User: What stands out to me on chloramphenicol acetyltransferase, the bacterial enzyme that inactivates chloramphenicol, is a tyrosine on a loop, just ahead of a phenylalanine and a proline. I have a 69-residue minibinder modelled against that site.
Target, chloramphenicol acetyltransferase: MEKKITGYTTVDISQWHRKEHFEAFQSVAQCTYNQTVQLDITAFLKTVKKNKHKFYPAFIHILARLMNAHPEFRMAMKDGELVIWDSVHPCYTVFHEQTETFSSLWSEYHDDFRQFLHIYSQDVACYGENLAYFPKGFIENMFFVSANPWVSFTSFDLNVANMDNFFAPVFTMGKYYTQGDKVLMPLAIQVHHAVCDGFHVGRMLNELQQYCDEWQGGA
Starting binder: RRKRAFSRDSEAFQRFMKAAQNGTLEEVVEEARKLLRETGGDESARQIVIMMFIPGLLFGAVDLDELMR

Modelled complex:
């Protein structure tokens, strides 16, 4: 074992430029928020099909790359301290058609798409037909991706009262559809306002669109 | 009754983790309730429970507000 997949650094909040914002949204005005966009996946889908890749792991990798590129999406409360995970790994859902149930799996993130795809494929081969809720087990440094391939939603909101100090991003992918000459996919994100502001989410969504437009098929 | 400090090595946490790996969602919910009760709603325990159930919440299979009550 050459490195730990659960490494982190601790934030000294007293020296953090967002201290006042963090404390306000952590204690006084606990606030998660949700945003839904219609992501233009025209170029991305074309490249995925051209290279005969599966859409789900390719898109999950783009999200994971973005989460790992920005510390605000890797923050958590761990044993009373604010930490930034060295890396975060996608936790995604696997639907079991025959039972109409789902399992959750996570796969180790790697910057290189082909290495990530190899890990993802092994995890799905090993656990993908296991009906247990979380058959691979759990790690703390995850972010979440769920597929809702049945609905081209215009809005998806996760509205839960007891999300205090839960900072991990949660993505929901909808069913993509055509509009004119574009293919659009609904994408919802929930974040916690203690660690993410509108600027952080906006920057990430703009980068997401750019990564989708420029994706080279894992080469 | 005094709250127990949360530990990732505790029997309650280990039962919760094993239920997730081997069991159905209902079994995981039951062990989560036990964990939260035994730790008095400890903040670390709460966050791990929330994290574990995000997929179930997104599928509409878990009422997280009721579980965390």
């Amino acid at each position: 074992m050459e490195k730990k997949i659960t490494g982190y650094t601790t934030v000294d909040i007293s020296q953090w430029h967002r201290k006042e914002h963090f404390e306000a949204f952590q204690s006084v005005a606990q606030c998660t928020y949700n945003q839904t966009v219609q992501l233009d996946i025209t170029a991305f889908l074309k490249t995925v099909k051209k290279n005969k890749h599966k859409f789900y792991p390719a898109f999950i990798h783009i999200l994971a790359r973005l989460m790992n590129a920005h510390p605000e999406f890797r923050m958590a409360m761990k044993d009373g301290e604010l930490v930034i995970w060295d890396s975060v790994h996608p936790c995604y859902t696997v639907f079991h058609e025959q039972t109409e149930t789902f399992s959750s799996l996570w796969s180790e993130y790697h910057d290189d798409f082909r290495q990530f795809l190899h890990i993802y494929s092994q995890d799905v081969a090993c656990y993908g037909e296991n009906l247990a809720y979380f058959p691979k087990g759990f790690i703390e440094n995850m972010f979440f991706v769920s597929a809702n391939p049945w609905v081209s939603f215009t809005s998806f909101d996760l509205n839960v009262a007891n999300m205090d100090n839960f900072f991990a991003p949660v993505f929901t992918m909808g069913k993509y559809y055509t509009q004119g000459d574009k293919v659009l996919m609904p994408l919802a994100i929930q974040v916690h306002h203690a660690v993410c502001d509108g600027f952080h989410v906006g920057r990430m969504l703009n980068e997401l669109q750019q990564y989708c437009d420029e994706w080279q098929g894992g080469a | 009754r005094r709250k127990r400090a949360f530990s990732r090595d505790s029997e309650a946490f280990q039962r919760f983790m094993k239920a997730a790996q081997n069991g159905t969602l209902e079994e995981v919910v039951e062990e989560a309730r036990k964990l939260l009760r035994e730790t008095g709603g400890d903040e670390s325990a709460r966050q791990i429970v929330i994290m574990m159930f995000i997929p179930g919440l997104l599928f509409g299979a878990v009422d997280l507000d009721e579980l965390m009550r």
What holds the two together?

Expert: That tyrosine is the target's Tyr133, and much of the binder gathers around it. The binder's Leu25, Val28, Met52 and Phe53 pack against its ring, while the backbones of Gly23, Met52 and Gly56 hydrogen-bond to it. Further along the binder's helix 3, Ile54, Pro55 and Leu58 sit among greasy target residues such as Phe144 and Val170. At one edge, the binder's Arg8 forms salt bridges with the target's Asp79 and Glu140, though it also lies near Lys78, which is positive too. One caution: these structures, and every change in binding we discuss, are computed by a model judging predicted interfaces, not measured.

User: Start with Ser44, on helix 3, which hydrogen-bonds to the target's Asp79. Is the mutant with asparagine in place of Ser44 predicted to bind less well than the current lead?

Expert: No, it is predicted to bind better, so it becomes the current lead. Asn44 keeps the hydrogen bond to Asp79 and adds one to that residue's backbone. A likely reason is that the larger, polar amide side chain can make more hydrogen bonds here than serine's small hydroxyl.

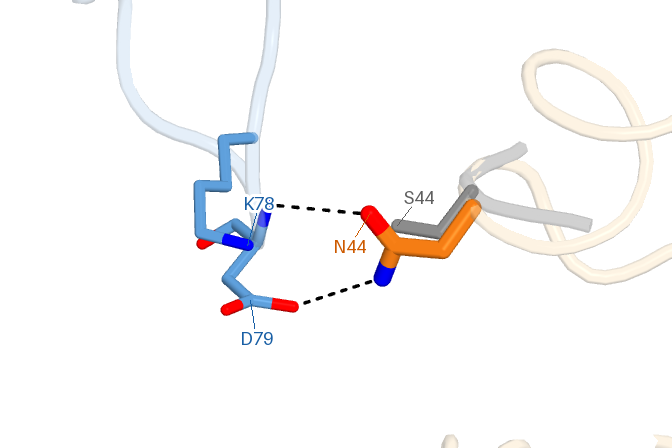
Asparagine in place of Ser44, with the target's Lys78 and Asp79; the old side chain is gray, the new one orange and the target's residues blue. Only one of the repeated predictions is pictured each time, with dashes for its possible hydrogen bonds; the text counts only contacts that most of the models share.

User: Now Ile54, buried against Phe144, Met163, Phe166 and Val170 of the target. Judge the mutant with methionine in place of Ile54: does predicted binding drop?

Expert: No, it holds about steady, and the current lead stays. Met54 keeps all four of those contacts and adds the target's Leu158. Both side chains are greasy and similar in size, which probably explains why the swap matters so little.

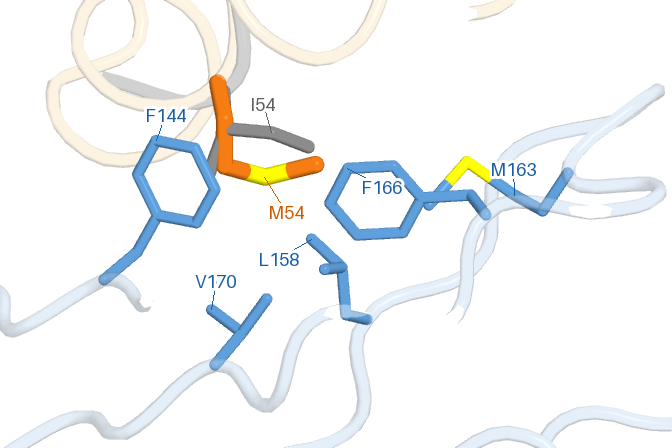
Methionine in place of Ile54, with the target's Phe144, Leu158, Met163, Phe166 and Val170.

User: Met52 is one of the residues around Tyr133, and it also packs on Phe134 and Phe138. Would the mutant with leucine in place of Met52 be preferred over the current lead, by prediction?

Expert: No, the current lead is predicted to bind better. Leu52 still packs on Phe134 and Phe138, and its backbone still hydrogen-bonds to Tyr133, but the side chain no longer packs on that tyrosine. The lost packing may account for the poorer result.

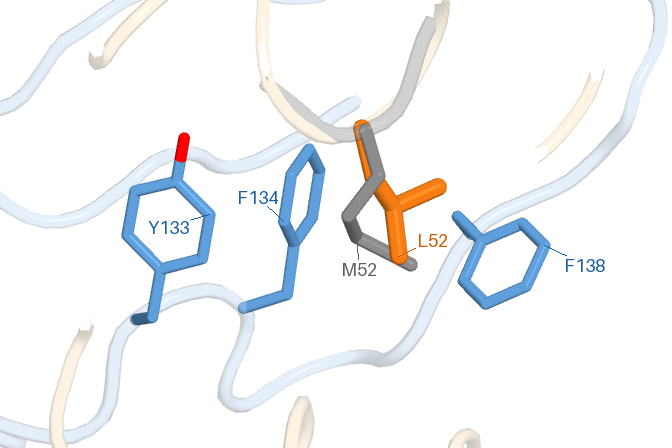
Leucine in place of Met52, with the target's Tyr133, Phe134 and Phe138.

User: Leu58, also on helix 3, touches the target's Ser146, Phe156, Leu158 and Val170. Suppose phenylalanine were in place of Leu58. Would the model expect a poorer binder?

Expert: Yes, a poorer one, so this edit is dropped. Phe58 keeps Ser146, Phe156 and Val170 but loses Leu158. The ring is bulkier and stiffer than leucine's side chain, and perhaps settles less well in this spot.

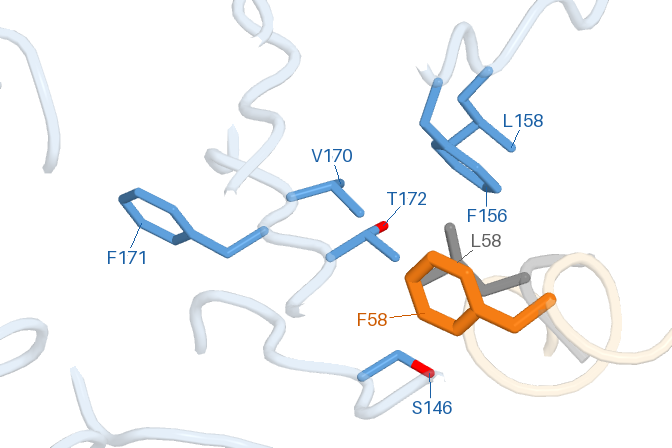
Phenylalanine in place of Leu58, with the target's Ser146, Phe156, Leu158, Val170, Phe171 and Thr172.

User: Back to Arg8, in a loop near the start of the binder. Does the mutant with phenylalanine in place of Arg8 bind less well than the current lead, in the model's view?

Expert: Yes, it is predicted to bind less well, and the current lead stands. Phe8 packs on the target's Phe138 and Glu140, and the awkward closeness to Lys78 is gone. But so are the salt bridges to Asp79 and Glu140. Beside two acidic residues, losing the positive charge probably costs more than the ring brings.

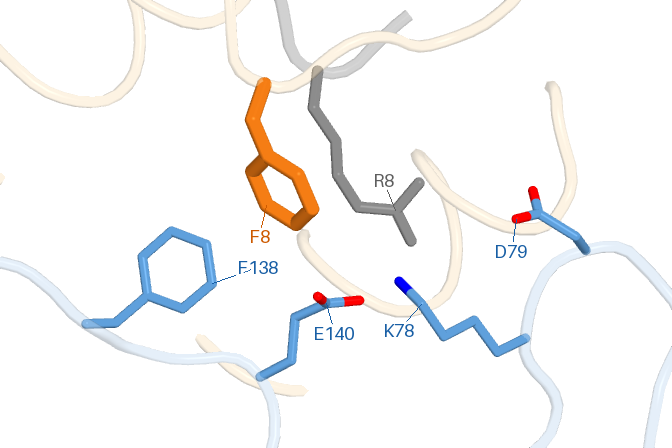
Phenylalanine in place of Arg8, with the target's Lys78, Asp79, Phe138 and Glu140.

User: Ile48 on helix 3 packs on the target's Phe138 alone. Judge the mutant with phenylalanine in place of Ile48: does predicted binding fall?

Expert: No, it climbs, and this mutant is the new current lead, carrying Asn44 and Phe48. The new ring packs on Phe138 and also reaches Glu140. A larger, aromatic side chain plausibly covers more of this patch. Elsewhere, the binder's Arg46 now forms a salt bridge with the target's Asp164, while Asn44 loses its side-chain hydrogen bond to Asp79.

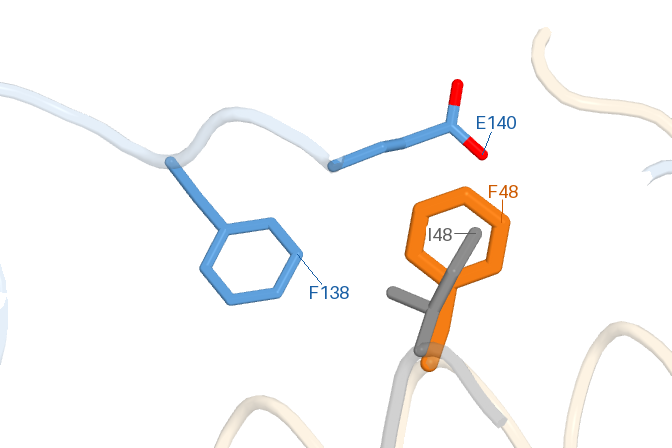
Phenylalanine in place of Ile48, with the target's Phe138 and Glu140.

User: Let me return to Leu58 with a different replacement. Would the mutant with methionine in place of Leu58 be the predicted favorite over the current lead?

Expert: No; the model sees nothing to choose between them, so the lead is unchanged. Met58 still packs on Ser146, Leu158 and Val170, though not on Phe156. Being greasy and flexible, it can probably stand in for leucine.

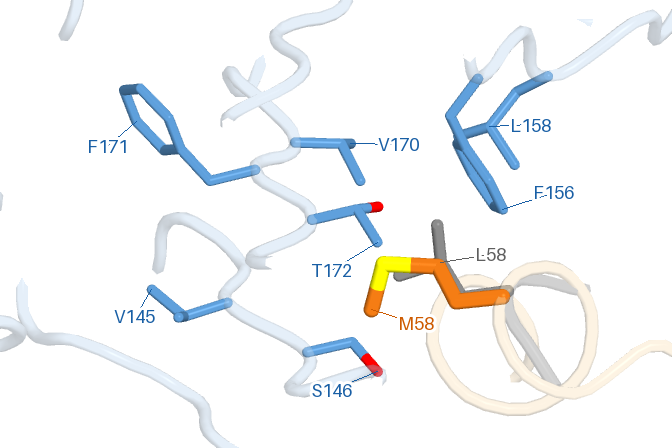
Methionine in place of Leu58, with the target's Val145, Ser146, Phe156, Leu158, Val170, Phe171 and Thr172.

User: Phe59, the next residue, packs on the target's Thr93, Phe95, Phe102 and Trp150. Suppose glutamate were in place of Phe59. Would this be a poorer binder by prediction?

Expert: No, a better one, and it takes over as the current lead. Glu59 gives up the packing on Thr93, Phe95 and Trp150, keeps Phe102, and gains a hydrogen bond to Ser146. That polar contact may repay the lost packing, though the contacts alone don't settle why the trade comes out ahead.

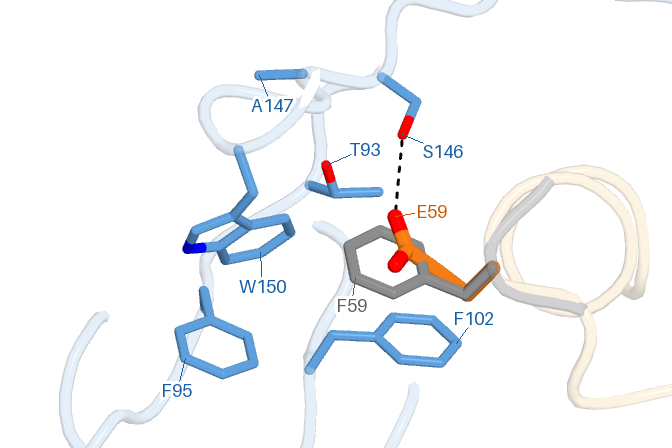
Glutamate in place of Phe59, with the target's Thr93, Phe95, Phe102, Ser146, Ala147 and Trp150.

User: With Glu59 now next door, the neighboring position could behave differently. Does the mutant with methionine in place of Leu58 bind less well than this current lead, as predicted?

Expert: No, just about as well, as in the earlier background, so the lead stays put. Met58 keeps Ser146, Leu158 and Val170, loses Phe156, and picks up Val145 and Thr172. The similar greasy character of the two side chains again seems a fair explanation.

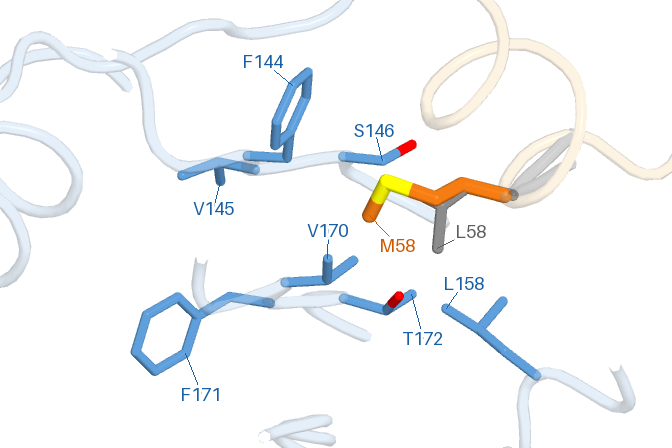
Methionine in place of Leu58, in the lead carrying Glu59, with the target's Phe144, Val145, Ser146, Leu158, Val170, Phe171 and Thr172.

User: Lys18 is on helix 1. Judge the mutant with aspartate in place of Lys18, a full reversal of charge: does predicted binding drop?

Expert: No, it stays about level, and the edit is not carried forward. Neither Lys18 nor Asp18 has a steady contact with the target, so the charge probably has little nearby to act on.

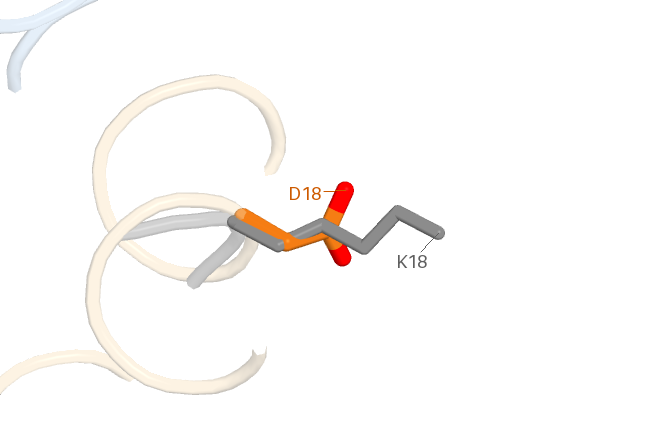
Aspartate in place of Lys18, with no target residue close enough to be drawn.

User: Leu64, on helix 4, packs on the target's Val160. Would the mutant with tyrosine in place of Leu64 be preferred to the current lead, on the predictions?

Expert: No, the current lead is predicted to bind far better. Tyr64 leaves Val160 for a different set of target residues, including Phe55, Tyr56, Pro149 and Tyr176, and hydrogen-bonds to the backbone of Gly174. Nearby, the binder's Asp65 loses its contacts with Val160 and Ala161. Tyrosine may simply be too bulky for leucine's place; its many new contacts don't rescue the prediction.

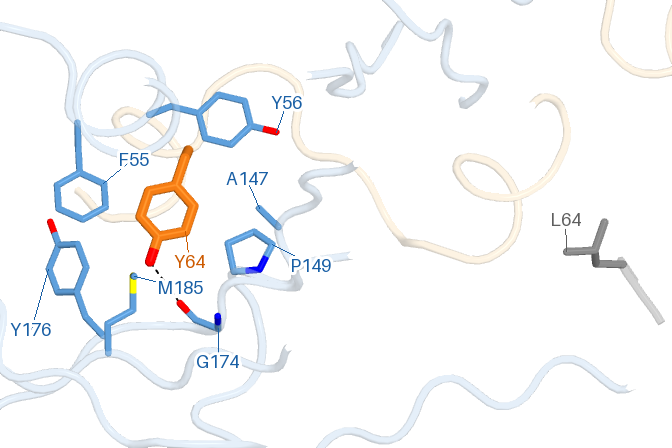
Tyrosine in place of Leu64, the old binder laid onto the new pose, with the target's Phe55, Tyr56, Ala147, Pro149, Gly174, Tyr176 and Met185.

User: Leu57 also packs on Val160, and on Leu158. Suppose alanine were in place of Leu57. Would the model call it a poorer binder?

Expert: No, about as good as before, and the current lead remains. Ala57 loses Val160 and keeps only a faint touch on Leu158. So leucine's extra bulk seems to contribute little here, although the contacts don't show what makes up for it.

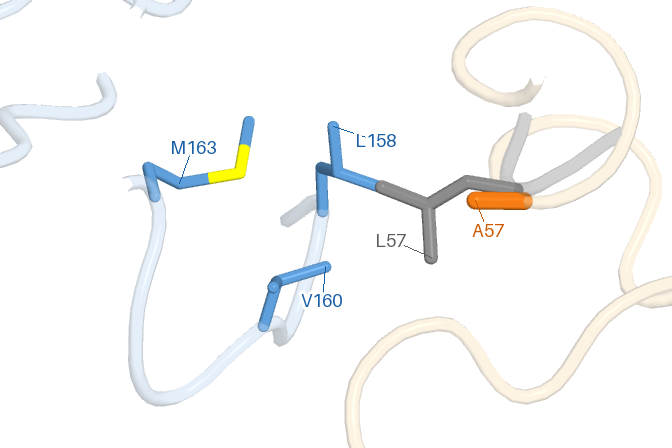
Alanine in place of Leu57, with the target's Leu158, Val160 and Met163.

User: Another look at Met52, then. Does the mutant with valine in place of Met52 bind less well than the current lead, going by the model?

Expert: No, just about as well, so nothing changes in the lead. Val52 still packs on Tyr133, Phe134 and Phe138, and its backbone still hydrogen-bonds to Tyr133. Leucine, tried in an earlier lead, lost the packing on Tyr133 and came out worse, so that contact may be what matters.

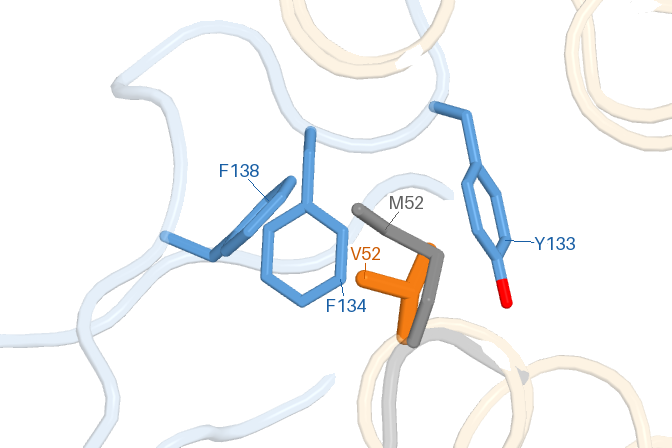
Valine in place of Met52, with the target's Tyr133, Phe134 and Phe138.

User: Asn22, at the end of helix 1, only grazes the target's Ala132. Judge the mutant with valine in place of Asn22: does predicted binding slip?

Expert: No, it holds about steady, and the lead is kept. Val22 touches Ala132 just as lightly. With so little contact either way, polar or greasy probably makes little difference.

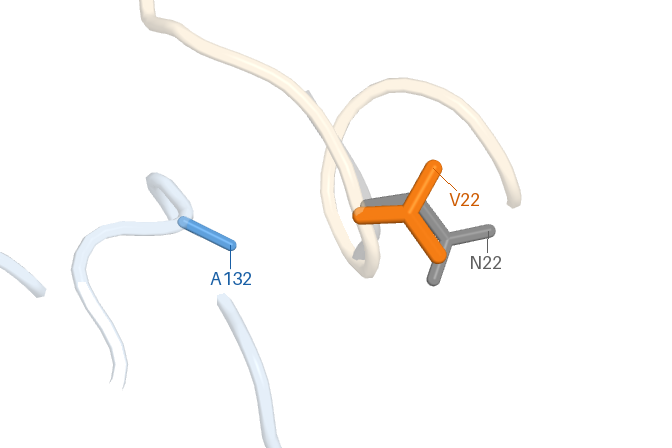
Valine in place of Asn22, with the target's Ala132.

User: Phe48 packs on Phe138 and Glu140. Would the mutant with tyrosine in place of Phe48 be predicted to engage the target better than the current lead?

Expert: No; neither is predicted to be better, so Phe48 stays. Tyr48 keeps both packing contacts and adds a hydrogen bond to Glu140. The ring they share probably does most of the work, with the extra hydrogen bond adding no visible gain.

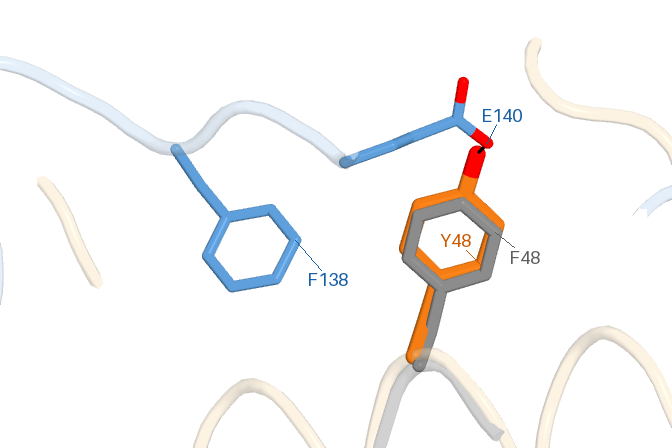
Tyrosine in place of Phe48, with the target's Phe138 and Glu140.

User: Met51 packs on Phe138, Glu140, Phe144 and Phe166. Suppose threonine were in place of Met51. Is a poorer binder expected?

Expert: No, one about as good, and the current lead holds. The smaller Thr51 loses Glu140 but still packs on all three phenylalanines, which may be why shortening the side chain is tolerated.

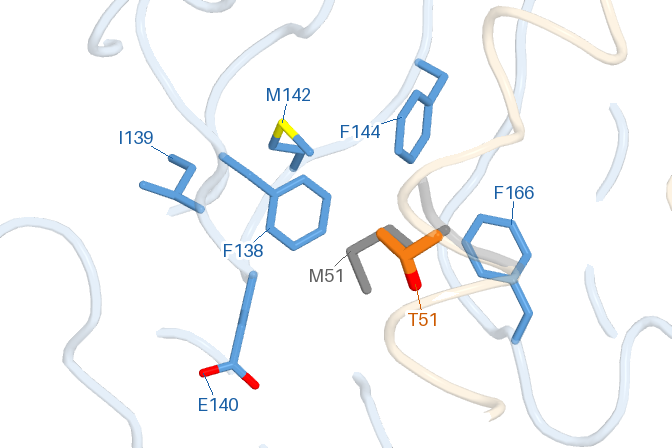
Threonine in place of Met51, with the target's Phe138, Ile139, Glu140, Met142, Phe144 and Phe166.

User: Phe53 is another of the residues on Tyr133. Does the mutant with arginine in place of Phe53 bind less well than the current lead, by prediction?

Expert: Yes, far less well, so it is set aside. Arg53 loses the packing on Tyr133 and hydrogen-bonds to the backbone of Ala161 instead. The salt bridge between the binder's Arg46 and the target's Asp164 disappears as well. Trading an aromatic ring for a charged chain probably suits this greasy contact badly.

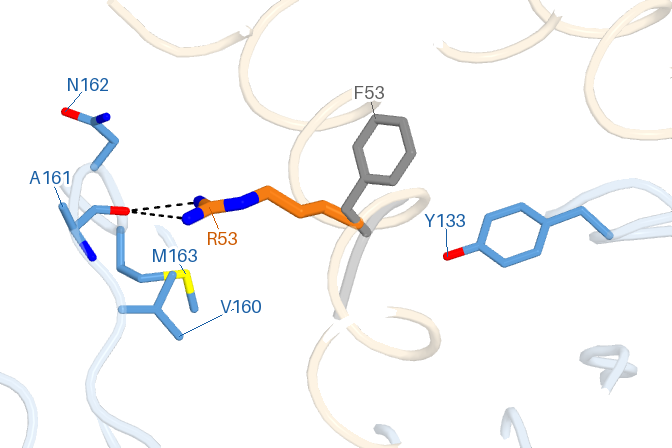
Arginine in place of Phe53, with the target's Tyr133, Val160, Ala161, Asn162 and Met163.

User: And Leu58 once more. Judge the mutant with tyrosine in place of Leu58: does predicted binding go down?

Expert: Yes, it drops, and the current lead is kept. Tyr58 holds on to Ser146 and Phe156 and gains Asn148, but loses Leu158 and Val170. Phenylalanine also lost Leu158 and did worse, while methionine kept both and held level, so a bulky ring seems the wrong shape here.

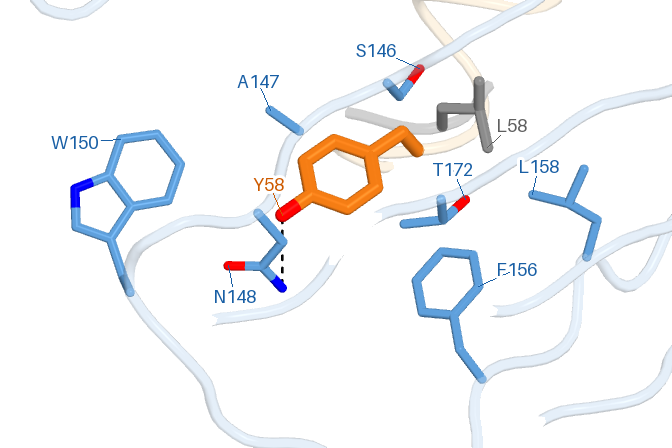
Tyrosine in place of Leu58, with the target's Ser146, Ala147, Asn148, Trp150, Phe156, Leu158 and Thr172.

User: Which design finishes as the best?

Expert: The one with asparagine in place of Ser44, phenylalanine in place of Ile48 and glutamate in place of Phe59. It is predicted to bind far better than the starting design.
Best design: RRKRAFSRDSEAFQRFMKAAQNGTLEEVVEEARKLLRETGGDENARQFVIMMFIPGLLEGAVDLDELMR

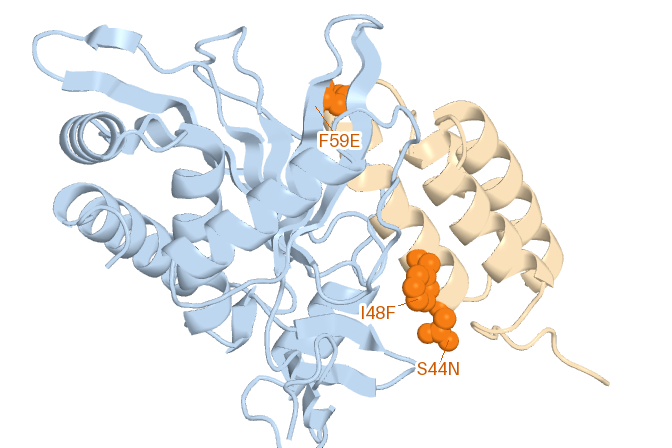
The whole final complex, target pale blue and binder pale orange, with the side chains that differ from the start as orange spheres.

User: So what does this target want from a binder?

Expert: Above all, the predictions favor a greasy, well-fitted helix 3 against the target's Tyr133 and its neighbors. Phe53 should stay aromatic rather than become arginine, and position 52 does well with methionine or valine, which both pack on Tyr133. Position 58 favors leucine or methionine over aromatic rings, and position 64 favors leucine over tyrosine. Position 48 favors a ring, phenylalanine or tyrosine, against Phe138 and Glu140.

Around the edges, polarity counts. Arg8 is worth keeping beside Asp79 and Glu140. Glutamate at 59 is favored over phenylalanine, perhaps for its hydrogen bond to Ser146. Asparagine at 44 is favored over serine, but its side-chain bond to Asp79 comes and goes between models, so the reason is less certain.

Other positions look forgiving: 18 and 22 hardly meet the target, and 51, 54 and 57 each accept the one replacement tried. What to avoid, on these predictions, is a charge in place of Phe53, a bulky ring at 58 or 64, and the loss of Arg8's charge.